# Designing a minibinder against a Bacillales nucleotide kinase

The target is a nucleotide kinase from Bacillales, possibly a single domain of it. Its binding site consists of an exposed β-strand edge and the helices beside it.

Target sequence: MKKLIMMNGTMGVGKSTVSEQLTKQLKPSIYLDGDWCWKMNPWVFSEENKRMVLGNITYLLNAYLANSCFDYIIFCWVMHQEQIIEEILNRLHGDYELHKMTLMCREEVLRAHILHDVKKESVRSIQ

Starting design, a 73-residue minibinder: LPPLRYTRARRLPTDDPSLIRVELTFADGSRFDIVPPRDPRTVVIGFERNYGRATEIVRHFIEDPEFGDRLAQ

Predicted structure:
């Protein structure tokens, strides 16, 4: 069974450094940095470009999942919203084991009080 | 897979009893704050610049299906 590793995290935490080291250690593997799909000049953050980039990322990930050469697919990108993660996953095909990793600076974890996806109104209804 | 050689694993207090946070301490004094995977499988790792050890921890979660459960105990 192939493994898809989604490496998320705050800008500057060293997410790409960890992802590249992981790629060297896991064999056979392939690595995609989502920022490679944004290498355009000028840089234009439009709805059309966001759709194009999402489409290109999912095309590449599906190609890697379909290729028998790889057991590990490592995807590194800043994914601030769960919606973006879900949009990618909903477009992927084939059998794989998902590993979602979020890298943060230690202070952010201590302050953030990591929560499940339960909404605040659900907390009141649980009472 | 070489063993992960932390010297201390301490469960951190949380406001949410369904949330598990673990602090790993290593012999060099470095510390990692970890939220082991839940459904869906999401792992949070808080650290400061120790990229080699962060990679080692990530690899343990990927390659050892029981690692998260052991930390949660």
């Amino acid at each position: 069974m192939k493994k898809l590793i989604m490496m998320n995290g705050t800008m500057g935490v060293g997410k790409s450094t960890v992802s590249e080291q992981l790629t060297k250690q896991l064999k056979p593997s392939i690595y995609l940095d989502g920022d490679w799909c944004w290498k355009m000049n000028p840089w234009v953050f439009s709805e059309e470009n966001k759709r194009m980039v999402l489409g290109n990322i999912t095309y590449l990930l599906n190609a890697y999942l379909a290729n028998s050469c790889f057991d590990y697919i490592i995807f590194c990108w800043v994914m601030h919203q769960e919606q973006i993660i879900e949009e990618i996953l909903n477009r992927l095909h084939g059998d794989y084991e998902l590993h979602k990793m979020t890298l943060m600076c230690r202070e952010e974890v201590l302050r953030a009080h990591i929560l499940h996806d339960v909404k605040k109104e659900s907390v009141r209804s649980i009472q | 897979l070489p063993p992960l050689r932390y010297t201390r694993a301490r469960r951190l207090p949380t406001d949410d009893p369904s949330l598990i946070r673990v602090e790993l301490t290593f012999a060099d004094g470095s510390r990692f704050d970890i939220v082991p995977p839940r459904d869906p499988r999401t792992v949070v790792i808080g650290f400061e610049r120790n990229y080699g050890r962060a990679t080692e921890i990530v690899r343990h979660f990927i390659e050892d299906p029981e690692f998260g459960d052991r930390l949660a105990q």

The binder's fourth strand pairs with the target's Lys100 to Arg106, while its first helix lies along the target helix carrying Gln21 and Leu22. All structures and outcomes here are computed, and none is measured.

Each round edits the baseline, meaning the best design so far. Substituted residues are the binder's, and the residues they touch are the target's.

## Round 1: S18T/I45M/R59G

Ser18 has no steady contact. Ile45 pairs its backbone with Thr102 and Met104 and packs on Leu103, while Arg59 rests against Gln25 and Leu26.

Predicted affinity decreases sharply, and no reliable pose emerges. Methionine gives up strand-friendly branching, and glycine removes a side chain while loosening the helix. Either could be responsible.

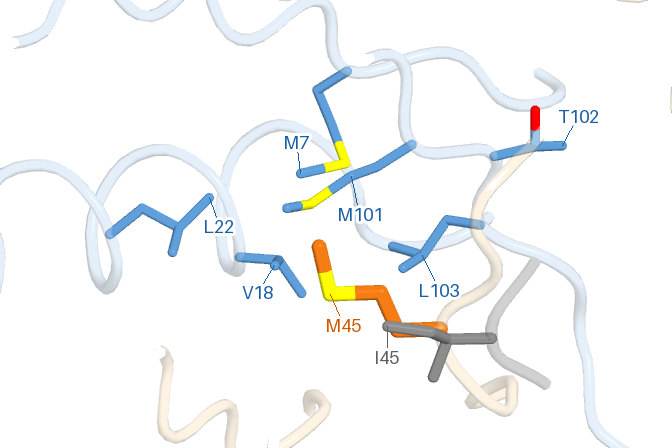
I45M near target Met101, Thr102 and Leu103, with the old side chain gray, the new one orange and target residues blue. In every panel, a dashed line is a polar contact in that particular model; only those that persist from model to model count as bonds in the text.

## Round 2: L19A/E63Y

Leu19 sits in a loop without a lasting contact. Glu63, on the first helix, touches Leu26 and hydrogen-bonds to Tyr72.

The result is a large predicted loss, with the binder's placement uncertain. A bulky ring may fit poorly where the carboxylate sat, though L19A could also contribute.

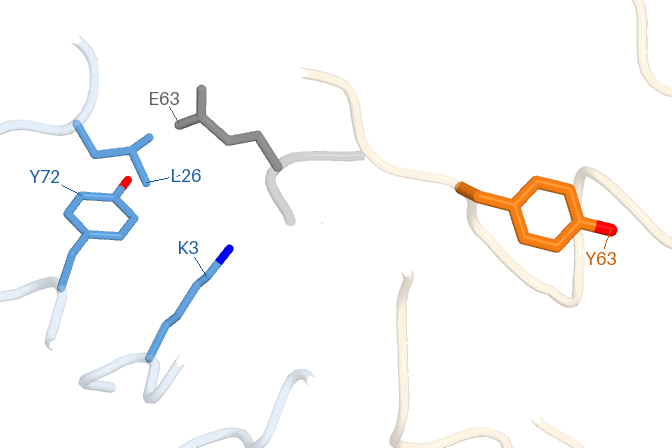
E63Y laid onto the earlier pose, beside target Lys3, Leu26 and Tyr72.

## Round 3: S18H

Ser18, a loop residue with no regular partner, is now changed alone.

Predicted affinity holds level, and the baseline stays. Histidine finds no partner either, suggesting that this position matters little to the interface.

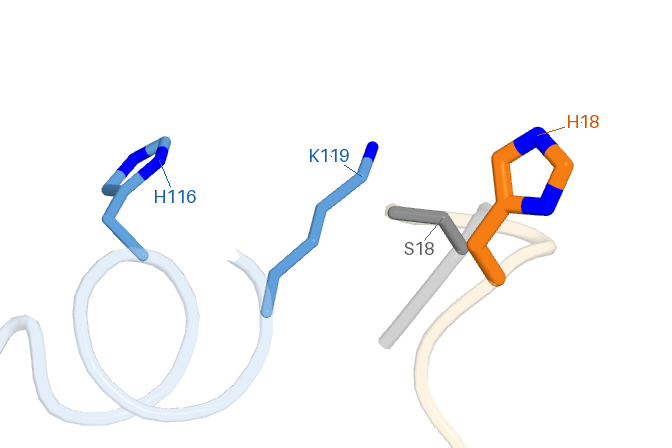
S18H with target His116 and Lys119.

## Round 4: V35L/G46Y/R59I

Val35, on the third strand, makes no steady contact. Gly46, on the pairing strand, grazes Met104, Cys105, Arg106 and Val109. Arg59 lies on Gln25 and Leu26.

This is a much poorer predicted binder, lacking a dependable pose. Tyrosine may not fit where glycine runs so close to the target, but Arg59 is also gone, as in round 1, so the cause is unresolved.

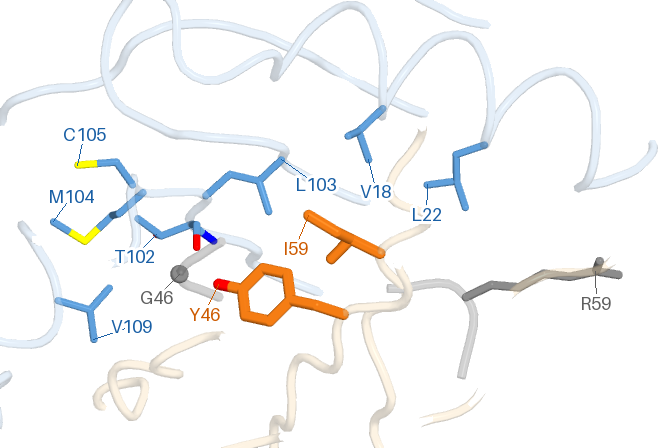
R59I and G46Y laid onto the earlier pose, near target Leu22, Met104, Cys105 and Val109.

## Round 5: E48F

Glu48, in the loop after the pairing strand, leans on Arg106.

The modelled interface improves, making E48F the baseline. Phenylalanine has no persistent target contact, however, so the contacts do not explain the gain.

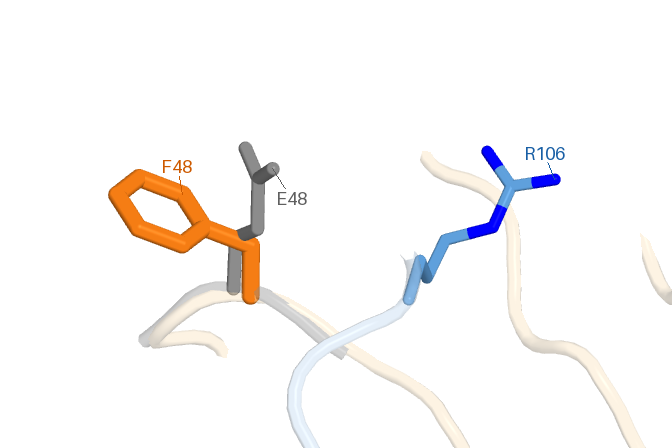
E48F beside target Arg106.

## Round 6: D33T/P37S/F48E

Asp33, on the third strand, packs against Arg106 and forms a salt bridge with it. Loop residues Pro37 and Phe48 have no steady partners, and F48E reverses the previous substitution.

Predicted affinity increases, and all three are carried forward. The pose shifts: Thr33 packs on Arg106 and Val109, Ser37 brushes Val118 and Ser122 to Arg124, and Glu48 just reaches Arg106. Binder Arg21 gains hydrogen bonds to the backbones of Val109 and Leu110. Threonine plausibly suits both the strand and its partly nonpolar surroundings, but its effect is not isolated.

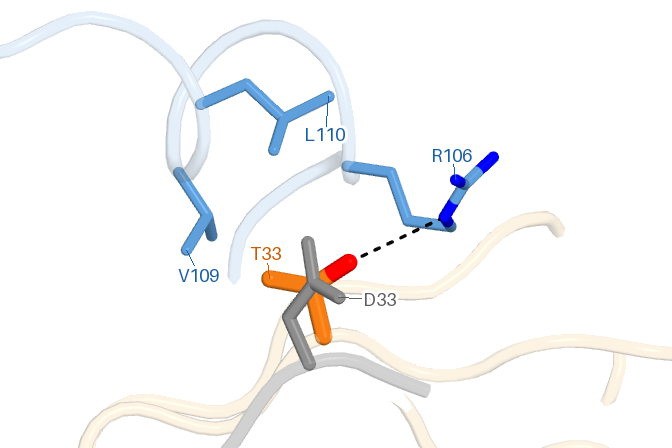
D33T with target Arg106, Val109 and Leu110.

## Round 7: L19D

Leu19 still has no consistent contact with the target.

The modelled interface is about as good as before, and the baseline stands. Aspartate is equally unengaged, which probably explains why the added charge matters so little.

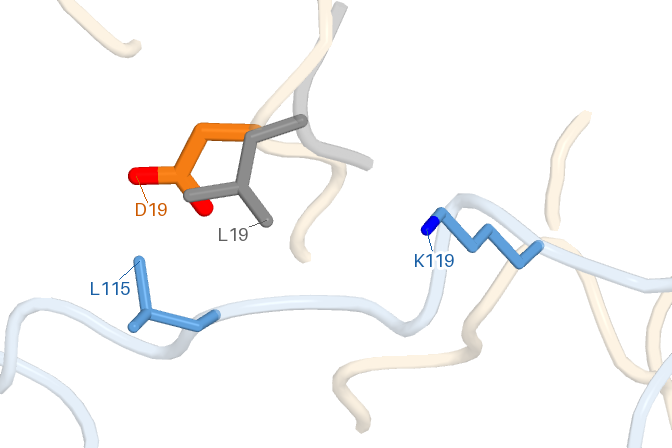
L19D with target Leu115 and Lys119.

## Round 8: S37A

Ser37 skims Val118 and the stretch from Ser122 to Arg124.

There is no clear predicted gain or loss, so serine stays. Alanine packs on Val118, apparently too small a contact to matter.

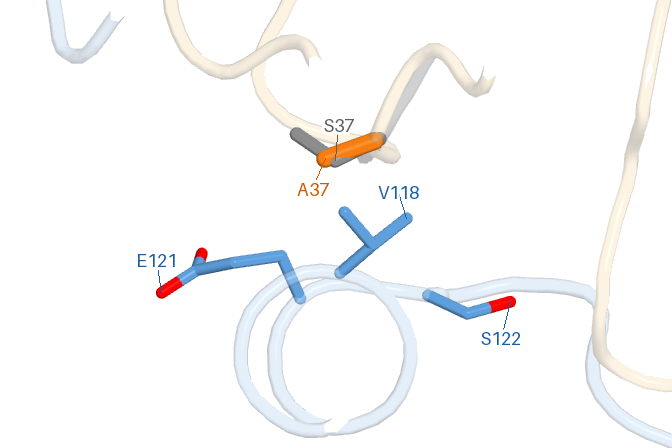
S37A near target Val118, Glu121 and Ser122.

## Round 9: P17Q/R38L/A72K

Loop residue Pro17 has no stable contact, and Ala72, on the second helix, grazes Ile126. Arg38, in a loop, shares a backbone hydrogen bond with Ser122 and packs along Ser122 to Arg124.

Predicted affinity hardly moves, and none of these is kept. All three replacements lack steady contacts, suggesting that the target's C-terminal tail contributes little.

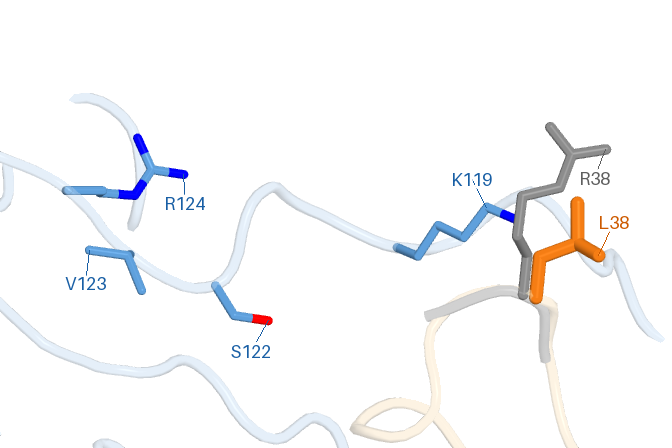
R38L with target Lys119, Ser122, Val123 and Arg124.

## Round 10: R38I

Arg38, with the same contacts along Ser122 to Arg124, is replaced on its own.

The variant is a comparable predicted binder, leaving the baseline in place. Isoleucine touches Ile126 instead, and binder Val58 loses contact with Met7. Again, the arginine's tail contacts look dispensable.

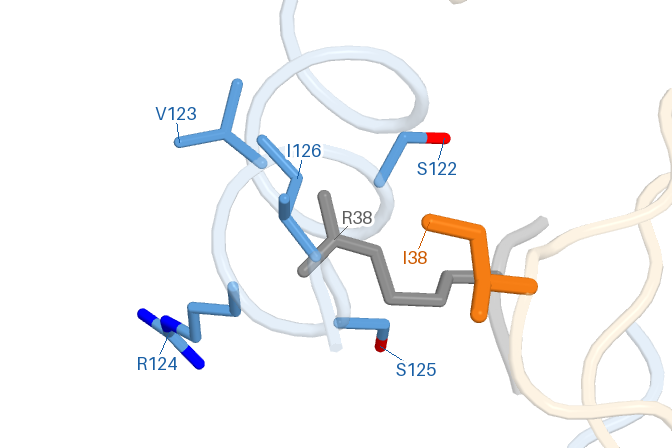
R38I beside target Ser122 through Ile126.

## Round 11: V22T/Y51P

Val22, on the second strand, has no steady target contact. Tyr51, early in the first helix, covers Gly14, Thr17 and Val18.

The pair brings a predicted gain and becomes the baseline. Thr22 makes no lasting contact, Pro51 touches only Thr17, and the pose shifts. Binder Arg21 trades Val109 and Leu110 for a salt bridge with Asp117, while binder Val35 reaches His113 and binder Arg41 reaches Leu98. Proline is often comfortable in a helix's first turn, and removing the large ring may let the binder resettle, though V22T could share the credit.

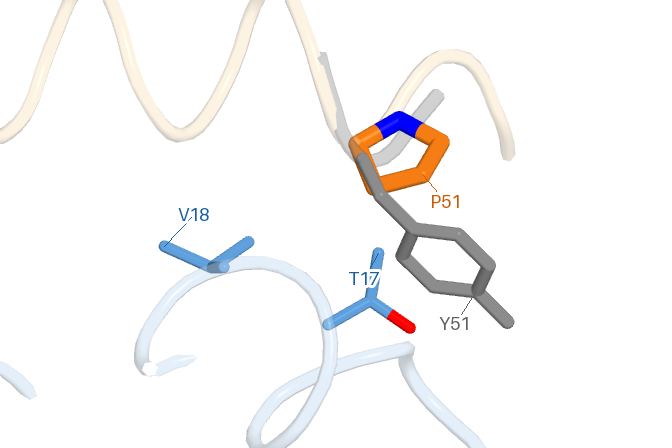
Y51P near target Thr17 and Val18, with the old binder laid onto the new pose.

## Round 12: L12N/F47M

Leu12, on the first strand, has no regular partner. Phe47 packs on Val13 and Leu103 and pairs its backbone with Met104 and Arg106.

Predicted affinity is essentially unchanged, and neither is adopted. Met47 preserves those contacts, Asn12 adds none, and binder Asp15 gains a salt bridge with Lys120. A flexible hydrophobe seems able to stand in for the ring.

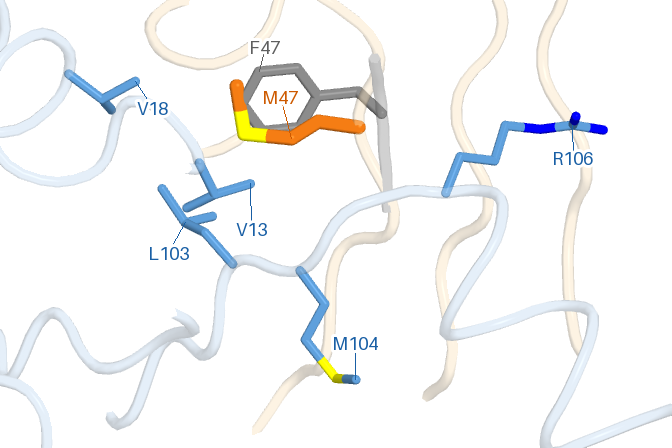
F47M among target Val13, Leu103, Met104 and Arg106.

## Round 13: L1M/F47Y/P51D

Leu1 has no steady contact, Phe47 sits against Val13 and Leu103, and Pro51 touches Thr17.

The modelled interface deteriorates badly, with no trustworthy pose. Tyrosine may push a hydroxyl into a nonpolar patch that accepts phenylalanine and methionine. Aspartate also puts charge where both earlier residues were neutral, and these effects cannot be separated.

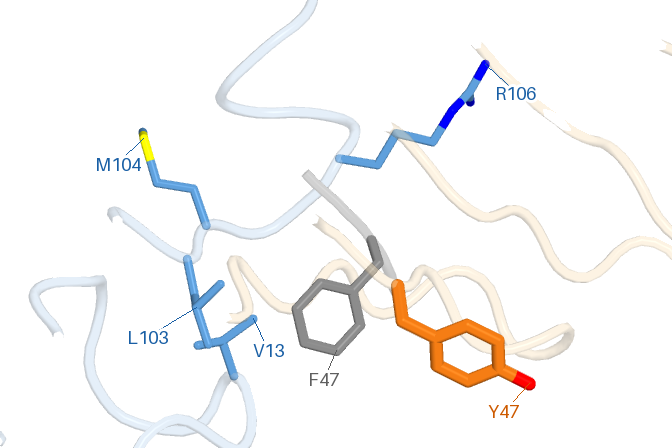
F47Y laid onto the earlier pose, with target Val13, Leu103, Met104 and Arg106.

## Round 14: T7V/I62M

Thr7, on the first strand, has no persistent contact. Ile62, on the first helix, packs on Ile5, Leu22 and Leu26, and its backbone hydrogen-bonds to Lys3.

Predicted affinity decreases, so the baseline holds. Val7 makes no steady contact. Met62 keeps Lys3, Ile5 and Leu26 but exchanges Leu22 for Tyr72 and His99. Binder Arg59 moves from Leu26 to Leu22, and the contacts with Asp117 and His113 disappear. Compact isoleucine may fit this hollow better, although T7V could be involved.

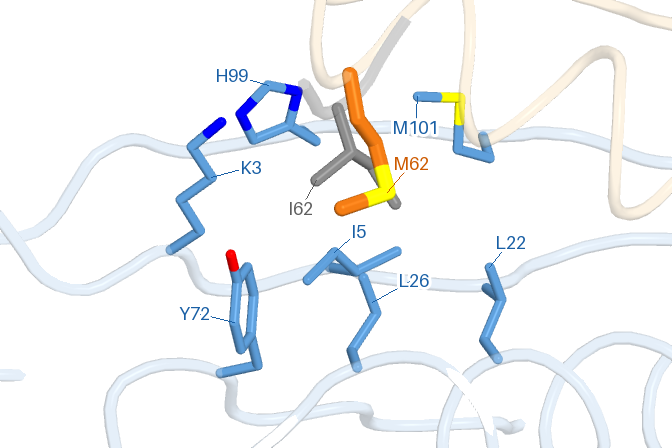
I62M among target Ile5, Leu22, Leu26, Tyr72 and His99.

## Round 15: V43A

Val43 pairs its backbone with Lys100 and Thr102 and packs on Met101.

The modelled interface neither improves nor deteriorates appreciably, and valine stays. Alanine retains all these contacts. Binder Val58 regains Met7, while binder Asp15 approaches the like-charged Asp117. The backbone probably does most of the work at position 43.

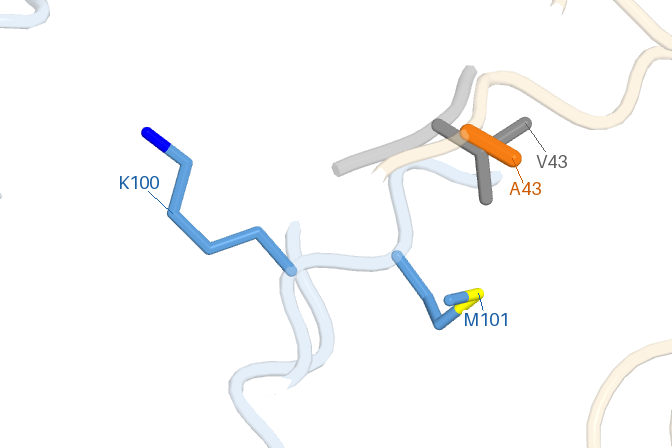
V43A with target Lys100 and Met101.

## Round 16: D15E/V58I

Loop residue Asp15 has no steady partner. Val58, on the first helix, packs on Leu22 and Met101.

Predicted affinity stays about level, and the baseline remains. Glu15 packs on and hydrogen-bonds to His116 and Lys120, and Ile58 adds Leu103. However, binder Arg21 loses Asp117, and binder Val43 and Phe61 lose Met101, so gains and losses may cancel.

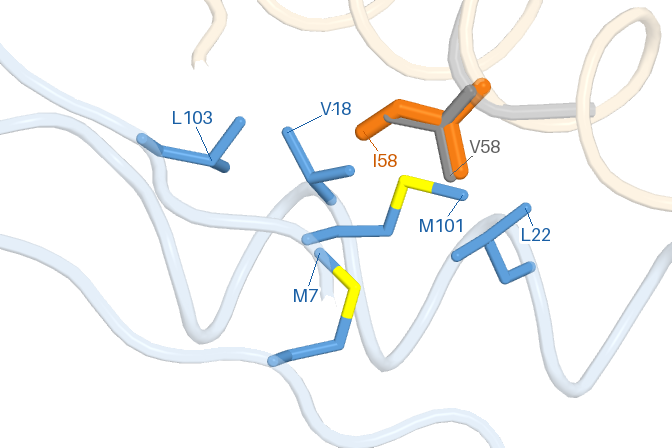
V58I near target Met7, Leu22, Met101 and Leu103.

## The final design

The best design comes from round 11 and carries V22T/D33T/P37S/Y51P. It is a far better predicted binder than the start, with a confidently modelled interface.

Final sequence: LPPLRYTRARRLPTDDPSLIRTELTFADGSRFTIVPSRDPRTVVIGFERNPGRATEIVRHFIEDPEFGDRLAQ

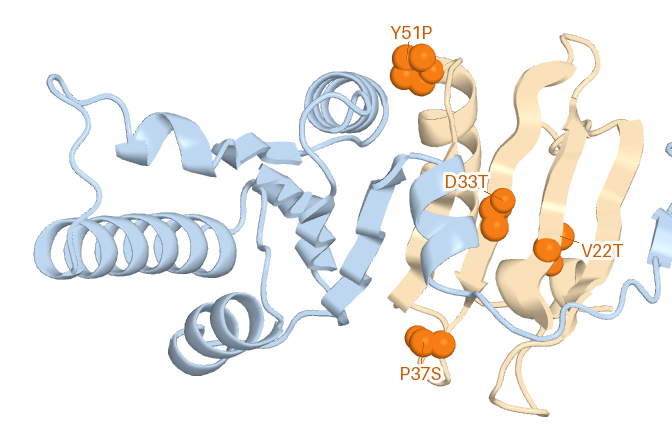
The final complex, with the target pale blue, the binder pale orange and side chains that differ from the start as orange spheres.

## What this target wants

The predictions favor backbone pairing of binder positions 41, 43, 45 and 47 with target Lys100 to Arg106. Position 43 accepts valine or alanine, and 47 appears to want a hydrophobe such as phenylalanine or methionine. On the binder's helix, Val58, Phe61 and Ile62 cover the nonpolar surface of target Ile5, Leu22, Leu26 and Met101, with isoleucine also tolerated at 58.

Around that core, the best model pairs binder Glu23 and Thr33 with Arg106, Arg41 with Glu97, Arg21 with Asp117, Thr55 with Gln21, and Arg59 with Gln25. It also favors compact Pro51 together with Thr22. Substitutions at binder loop positions 18, 19, 37 and 38 make little predicted difference when tried alone.

Be wary of methionine at binder position 45 or 62, tyrosine at 46, 47 or 63, aspartate at 51, and replacing Arg59. Each appears in a predicted loss, though always alongside other substitutions.